# Side-chain choices in a minibinder for a Rhizobium Hpt domain protein

A cysteine sits on one helix of the target, an Hpt domain-containing protein from Rhizobium, with acidic and hydrophobic side chains along the next turns. Facing it is a helical minibinder of 84 residues.

Target sequence: MDRTRRASISVCSPGLSFPERQIALRQIVDELQELCDGAPDPRPILLRLLHTIRASIISIAGADNDCWEDIIRELFQLRATMVRLRTEADIICH

Starting binder: NNLSKKEQAEREKKIDIFNYLSIVRLRLEIYMVPKDPGKADPNFLERLEQKVKDYAKNKLKPEEAEYVLKEYEKIKKEVKKEKG

Modelled complex:
């Protein structure tokens, strides 16, 4: 059916299944973690957030669609902010 | 072990409440991470609080609603303390 058709899951796509949501969450968490590891002084609240997501993947993936879409949008906005901050830091240091 | 259907439903409801509060904590933590000035949603807390109140009013028994609202206030304080 459609299991292998979605090797790369768009986090903004409506209708993601529960397992697809878990994969998307793990992907965004790993991306945020890499950005955090590359930062010179990661904020404690950001480290707490990454811990919360990992501990709560089942609860987050099981959220209703409106809540899920809000969470994913908020995480993507956070990722965009961290990418911009990394880019600014790279310019200064190099 | 030998939980009745009523006891199973009550256990599942407690799990649902726990999962809901975990999501509320997550959204507060995301909100508290510093973002660009001017990109913060000024109405986020108001909307989240209204959703929590609606959940408590519409989906929960009075004692469950009281528990959720108390836990929400605790979560807000914990997350604000970590931000500072």
């Amino acid at each position: 059916m459609d299991r292998t058709r979605r090797a790369s899951i768009s986090v903004c796509s409506p209708g993601l299944s529960f397992p697809e949501r878990q994969i998307a969450l793990r992907q965004i968490v790993d991306e945020l973690q890499e950005l955090c590891d590359g930062a010179p002084d990661p904020r404690p609240i950001l480290l707490r957030l990454l811990h919360t997501i990992r501990a709560s993947i089942i609860s987050i993936a099981g959220a209703d669609n409106d809540c899920w879409e809000d969470i994913i949008r908020e995480l993507f906005q956070l990722r965009a902010t961290m990418v911009r901050l990394r880019t600014e830091a790279d310019i200064i240091c190099h | 072990n030998n939980l009745s259907k009523k006891e199973q439903a009550e256990r599942e409801k407690k799990i649902d409440i726990f999962n809901y509060l975990s999501i509320v904590r997550l959204r507060l933590e995301i909100y508290m991470v510093p973002k660009d000035p001017g990109k913060a949603d000024p109405n986020f807390l108001e909307r989240l609080e209204q959703k929590v109140k609606d959940y408590a009013k519409n989906k929960l028994k009075p004692e469950e609603a009281e528990y959720v609202l108390k836990e929400y206030e605790k979560i807000k304080k914990e997350v604000k303390k970590e931000k500072g």

Every structure and every effect on binding here is computed rather than measured, reflecting a model's judgment of the interface. Each step mutates the parent, the best design so far.

## R27Y

What happens when tyrosine replaces R27 on the binder's first helix? R27Y underperforms in silico. The arginine forms salt bridges with target D70 and E74 and rests against I71. The variant has no reliable pose, plausibly because neutral tyrosine cannot pair with those charges.

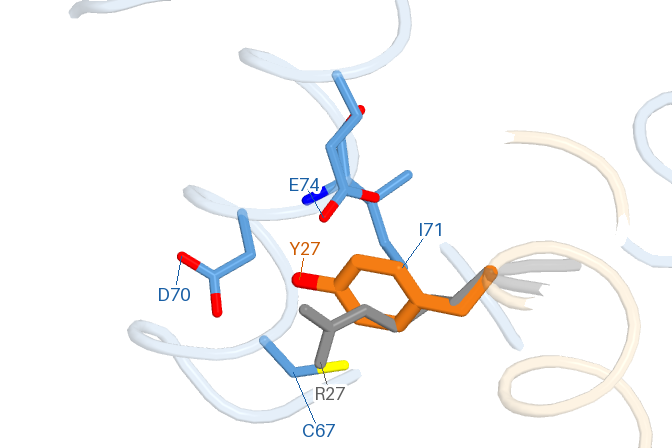
R27Y overlaid on the parent's pose, with the old side chain gray, the new one orange, and target C67, D70, I71 and E74 blue. Throughout, dashed lines are the polar contacts of just the one model drawn; only those that persist from model to model count as bonds in the text.

## E29F and K83D

How do E29F on helix 1 and K83D on helix 3 fare together? They roughly match the parent in silico and are not kept. F29 lies against target I45 and L49, giving up the glutamate's contact with R48 and hydrogen bond to T52. D83 loses a glancing contact with target R43. Gains and losses may cancel.

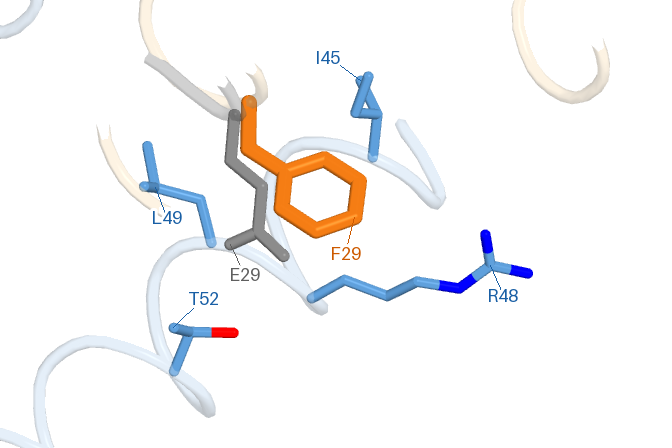
E29F beside target I45, R48, L49 and T52.

## N19S and F44R

What about N19S on helix 1 with F44R on helix 2? In silico, the pair underperforms. In the parent, N19 hydrogen-bonds to target S59 and F44 grazes target E74. The variant cannot be placed with confidence, and either mutation could be responsible.

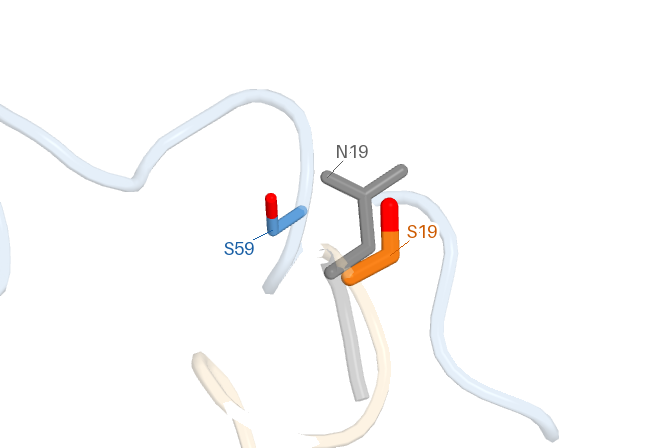
N19S overlaid on the parent's pose, beside target S59.

## E29D and F44R

And if F44R comes with E29D instead? This combination underperforms in silico too, with no dependable pose. The shorter aspartate may not reach target T52. F44R is a suspect common to both setbacks, but is never tested alone.

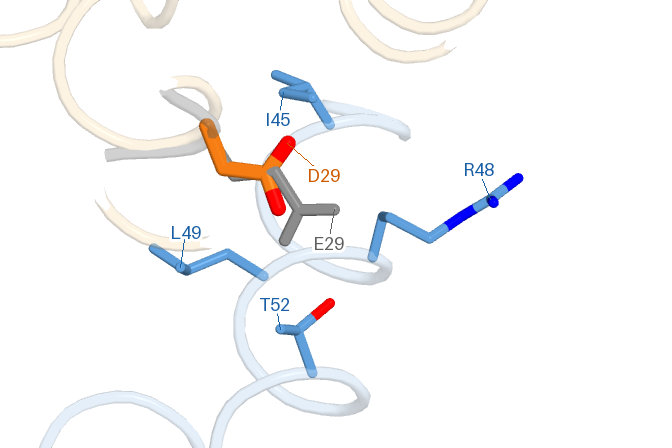
E29D overlaid on the parent's pose, near target I45, R48, L49 and T52.

## Q50K

What does an added positive charge on helix 2 do? Q50K makes little difference in silico, so the parent stands. Neither glutamine nor lysine keeps steady contact with the target here.

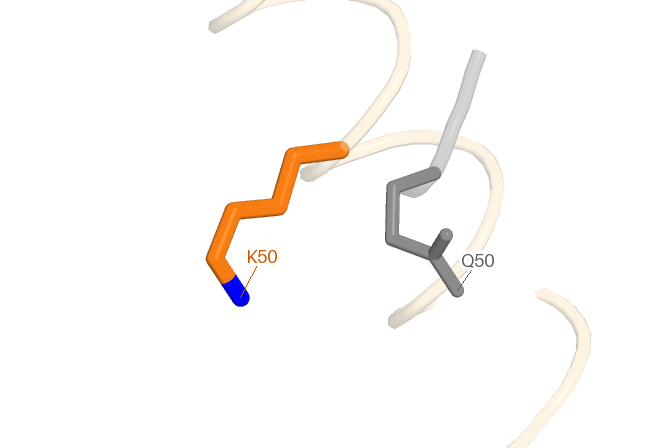
Q50K, with no target residue near enough to draw.

## I23A

What follows when I23 on helix 1 shrinks to alanine? I23A outperforms the parent in silico by a wide margin and is carried forward. Isoleucine leans on target S59, whereas alanine sits against C67. Binder F18, N19 and Y20 gain contacts with target S59, G62 and C67, respectively, although N19 loses its hydrogen bond to S59 and binder E29 and V33 shed some packing. The smaller side chain probably lets this stretch of helix settle closer.

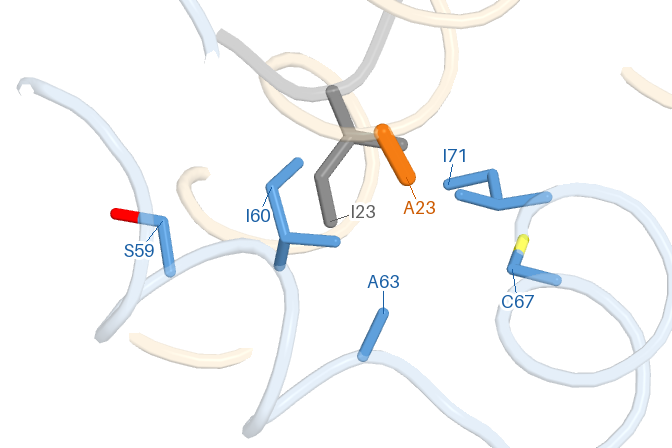
I23A among target S59, I60, A63, C67 and I71.

## R27V

How does the new parent respond to valine at position 27? R27V underperforms badly in silico. The parent's arginine bridges to target D70 and E74, while the variant finds no convincing pose. Like tyrosine, valine offers those acids no charge, which likely explains the drop.

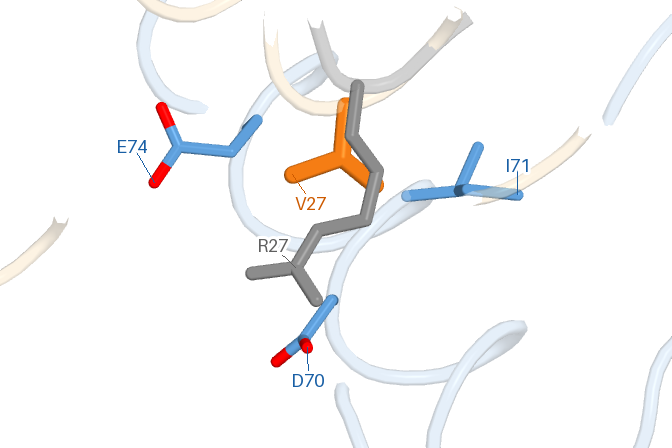
R27V beside target D70, I71 and E74.

## P34I and P37F

What comes of replacing two prolines late in helix 1? P34I with P37F outperforms in silico, giving a new parent. Position 34 moves from target R43 to Q77 and L78. Position 37, previously without a steady partner, now nestles among target R43, L78, T81, M82 and L85, and binder V33 and D36 gain contacts too. Both added hydrophobic surface and relief from proline's backbone constraints may help, though neither mutation can be credited alone.

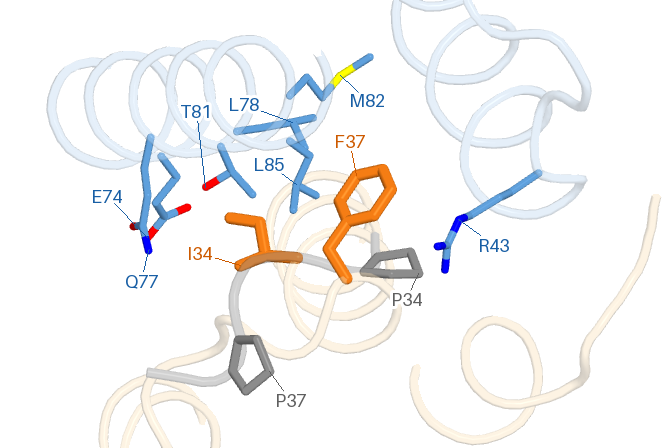
P34I and P37F near target R43, Q77, L78, T81, M82 and L85, with the old binder overlaid on the new pose.

## K39D

What does reversing a charge in the following loop do? K39D runs level with the parent in silico and is set aside. Lysine lies near the like-charged target R84, whereas aspartate forms a salt bridge with it and hydrogen-bonds to T81. However, binder F18 and N19 lose their packing around target S59 and G62, perhaps offsetting the gain.

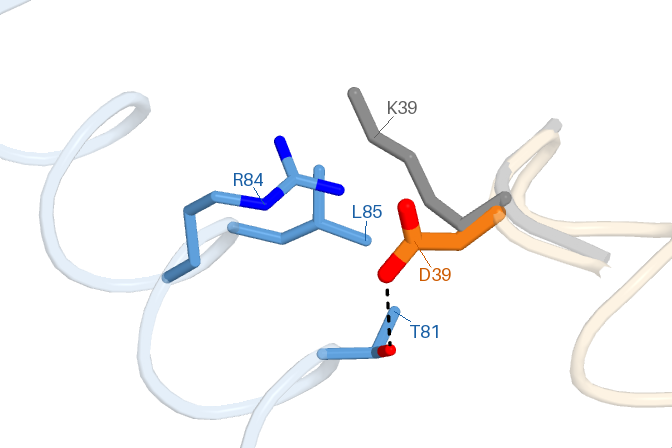
K39D beside target T81, R84 and L85.

## F37L and K39D

And when F37L accompanies K39D? The result in silico is again about even, and the parent stays. D39 pairs with target R84 as before, while L37 keeps target R43, T81 and L85 but misses L78 and M82. Binder F18 and S22 lose contact with target S59. Since K39D alone changes little, leucine appears tolerable at 37.

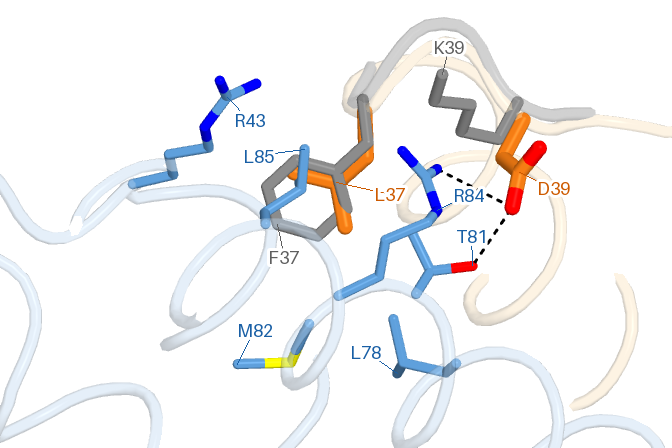
F37L and K39D among target R43, L78, T81, M82, R84 and L85.

## V79E

How does glutamate fare at position 79 on helix 3? V79E roughly ties the parent in silico and is dropped. Valine only brushes target R48, and glutamate, despite its complementary charge, makes no lasting contact.

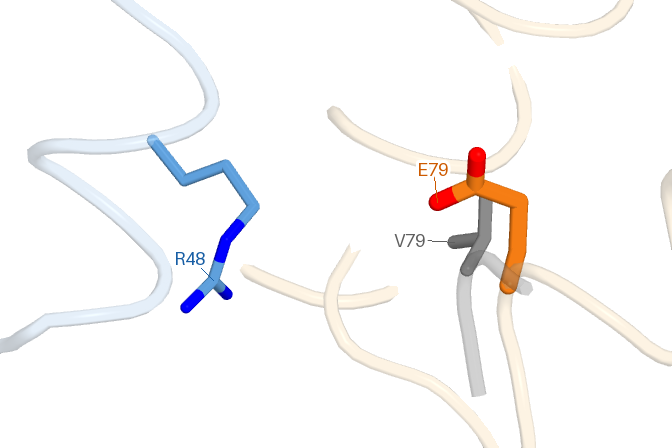
V79E near target R48.

## K81Q

What if helix 3 loses a positive charge? In silico, K81Q leaves things much as they were and is not kept. Neither side chain steadily engages the target.

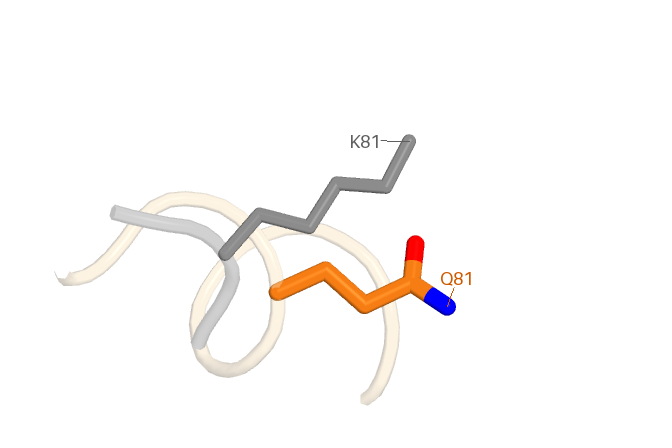
K81Q, with no target residue close enough to show.

## Y20V and R27N

What do Y20V and R27N do together on helix 1? They underperform sharply in silico. V20 loses the tyrosine's contact with target C67, and N27 merely skims D70, I71 and E74, without salt bridges. Binder F18 and N19 also lose their packing. The missing charge fits the earlier results at 27, but Y20V may share the blame.

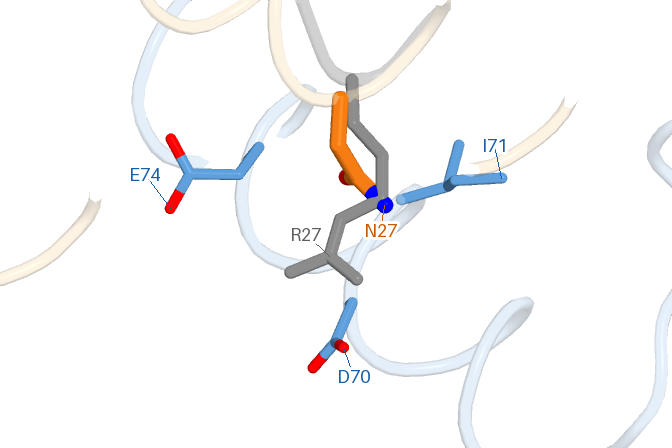
R27N beside target D70, I71 and E74.

## R27K

How does lysine compare at position 27? R27K performs about as well as the parent in silico, and arginine stays. Lysine keeps the salt bridge to target D70 and the contact with I71, but loses E74. Set against the neutral replacements, this suggests that positive charge matters more than reaching both acids.

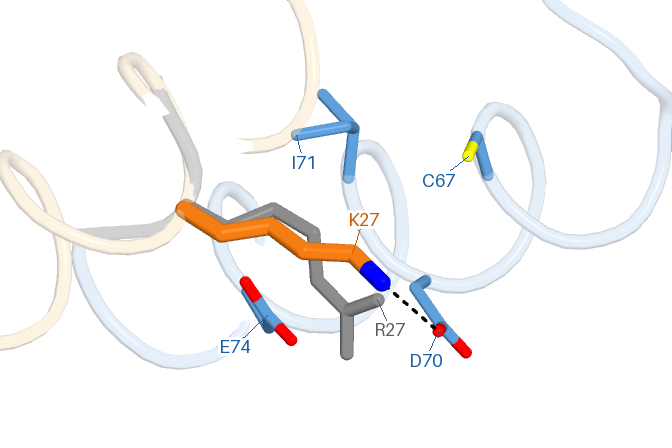
R27K beside target C67, D70, I71 and E74.

## D36E

What happens when the acid at 36, late in helix 1, grows longer? D36E brings no clear change in silico and is left behind. Glutamate keeps the salt bridge to target R43, but loses the backbone hydrogen bond to it and the packing against R43 and I45. Those lost contacts seem dispensable.

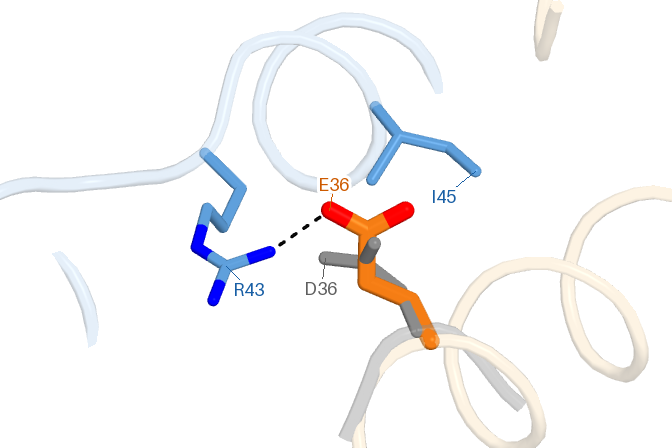
D36E near target R43 and I45.

## I34L and K83Y

What about I34L on helix 1 with K83Y on helix 3? The pair outperforms in silico and becomes the parent. L34 meets target Q77 and L78, just as isoleucine does. Where K83 only grazes target I45 and R48, Y83 lies against I45, R48 and L49 and hydrogen-bonds to the L49 backbone. Binder K39 gains a backbone hydrogen bond to target Q77, while binder E29 and F44 release target T52 and E74. The contacts point toward the tyrosine, but neither mutation is tested alone.

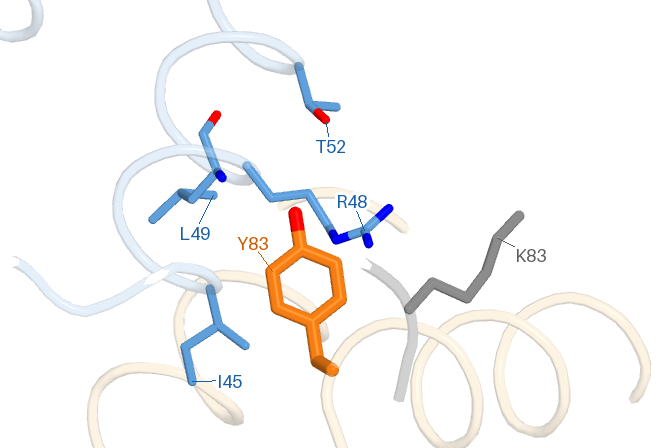
K83Y near target I45, R48, L49 and T52, with the old binder overlaid on the new pose.

## L34F

What does an aromatic ring do at position 34? L34F is on a par with the parent in silico, so leucine stays. Phenylalanine touches the same target residues, Q77 and L78, while binder F37 loses target T81 and binder K39 loses its hydrogen bond to Q77. The extra bulk appears to add nothing.

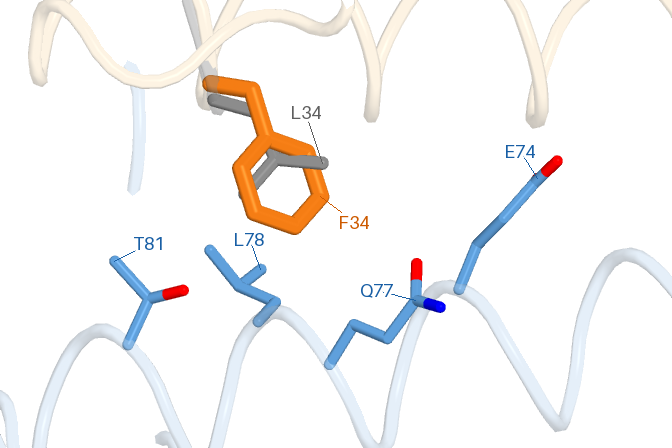
L34F beside target E74, Q77, L78 and T81.

## What this target wants

The best design carries I23A, P34L (by way of isoleucine), P37F and K83Y. It far outperforms the start in silico, and its interface is confidently predicted.

Final binder: NNLSKKEQAEREKKIDIFNYLSAVRLRLEIYMVLKDFGKADPNFLERLEQKVKDYAKNKLKPEEAEYVLKEYEKIKKEVKKEYG

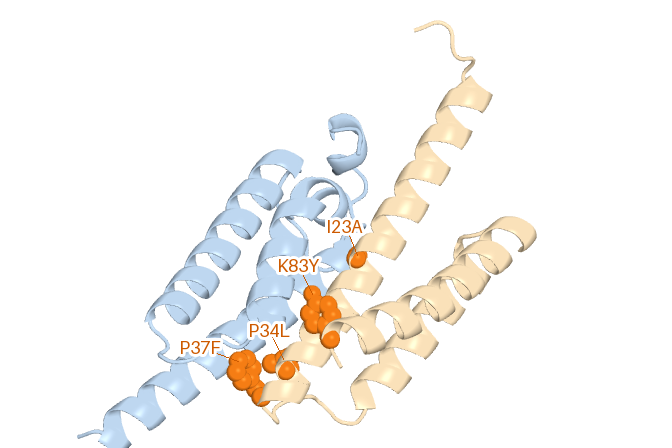
The final complex, with the target pale blue, the binder pale orange, and side chains that differ from the start as orange spheres.

The predictions favor an interface carried mainly by the binder's first helix. They prefer a small side chain at 23, against target C67, and a positive one at 27, facing target D70 and E74. Binder L26, I30 and V33, never varied here, cover hydrophobic target residues including L49, I53, I71 and L78. Hydrophobic side chains at 34 and 37 extend that cover toward target L85, with some latitude in size. On helix 3, the favored design sets a tyrosine at 83 against target I45, R48 and L49.

The same predictions argue against a neutral residue at 27, isoleucine's bulk at 23, the proline pair at 34 and 37 and, less certainly, arginine at 44. Charge changes at binder positions 39, 50, 79 and 81 offer little predicted gain, even when a new salt bridge forms.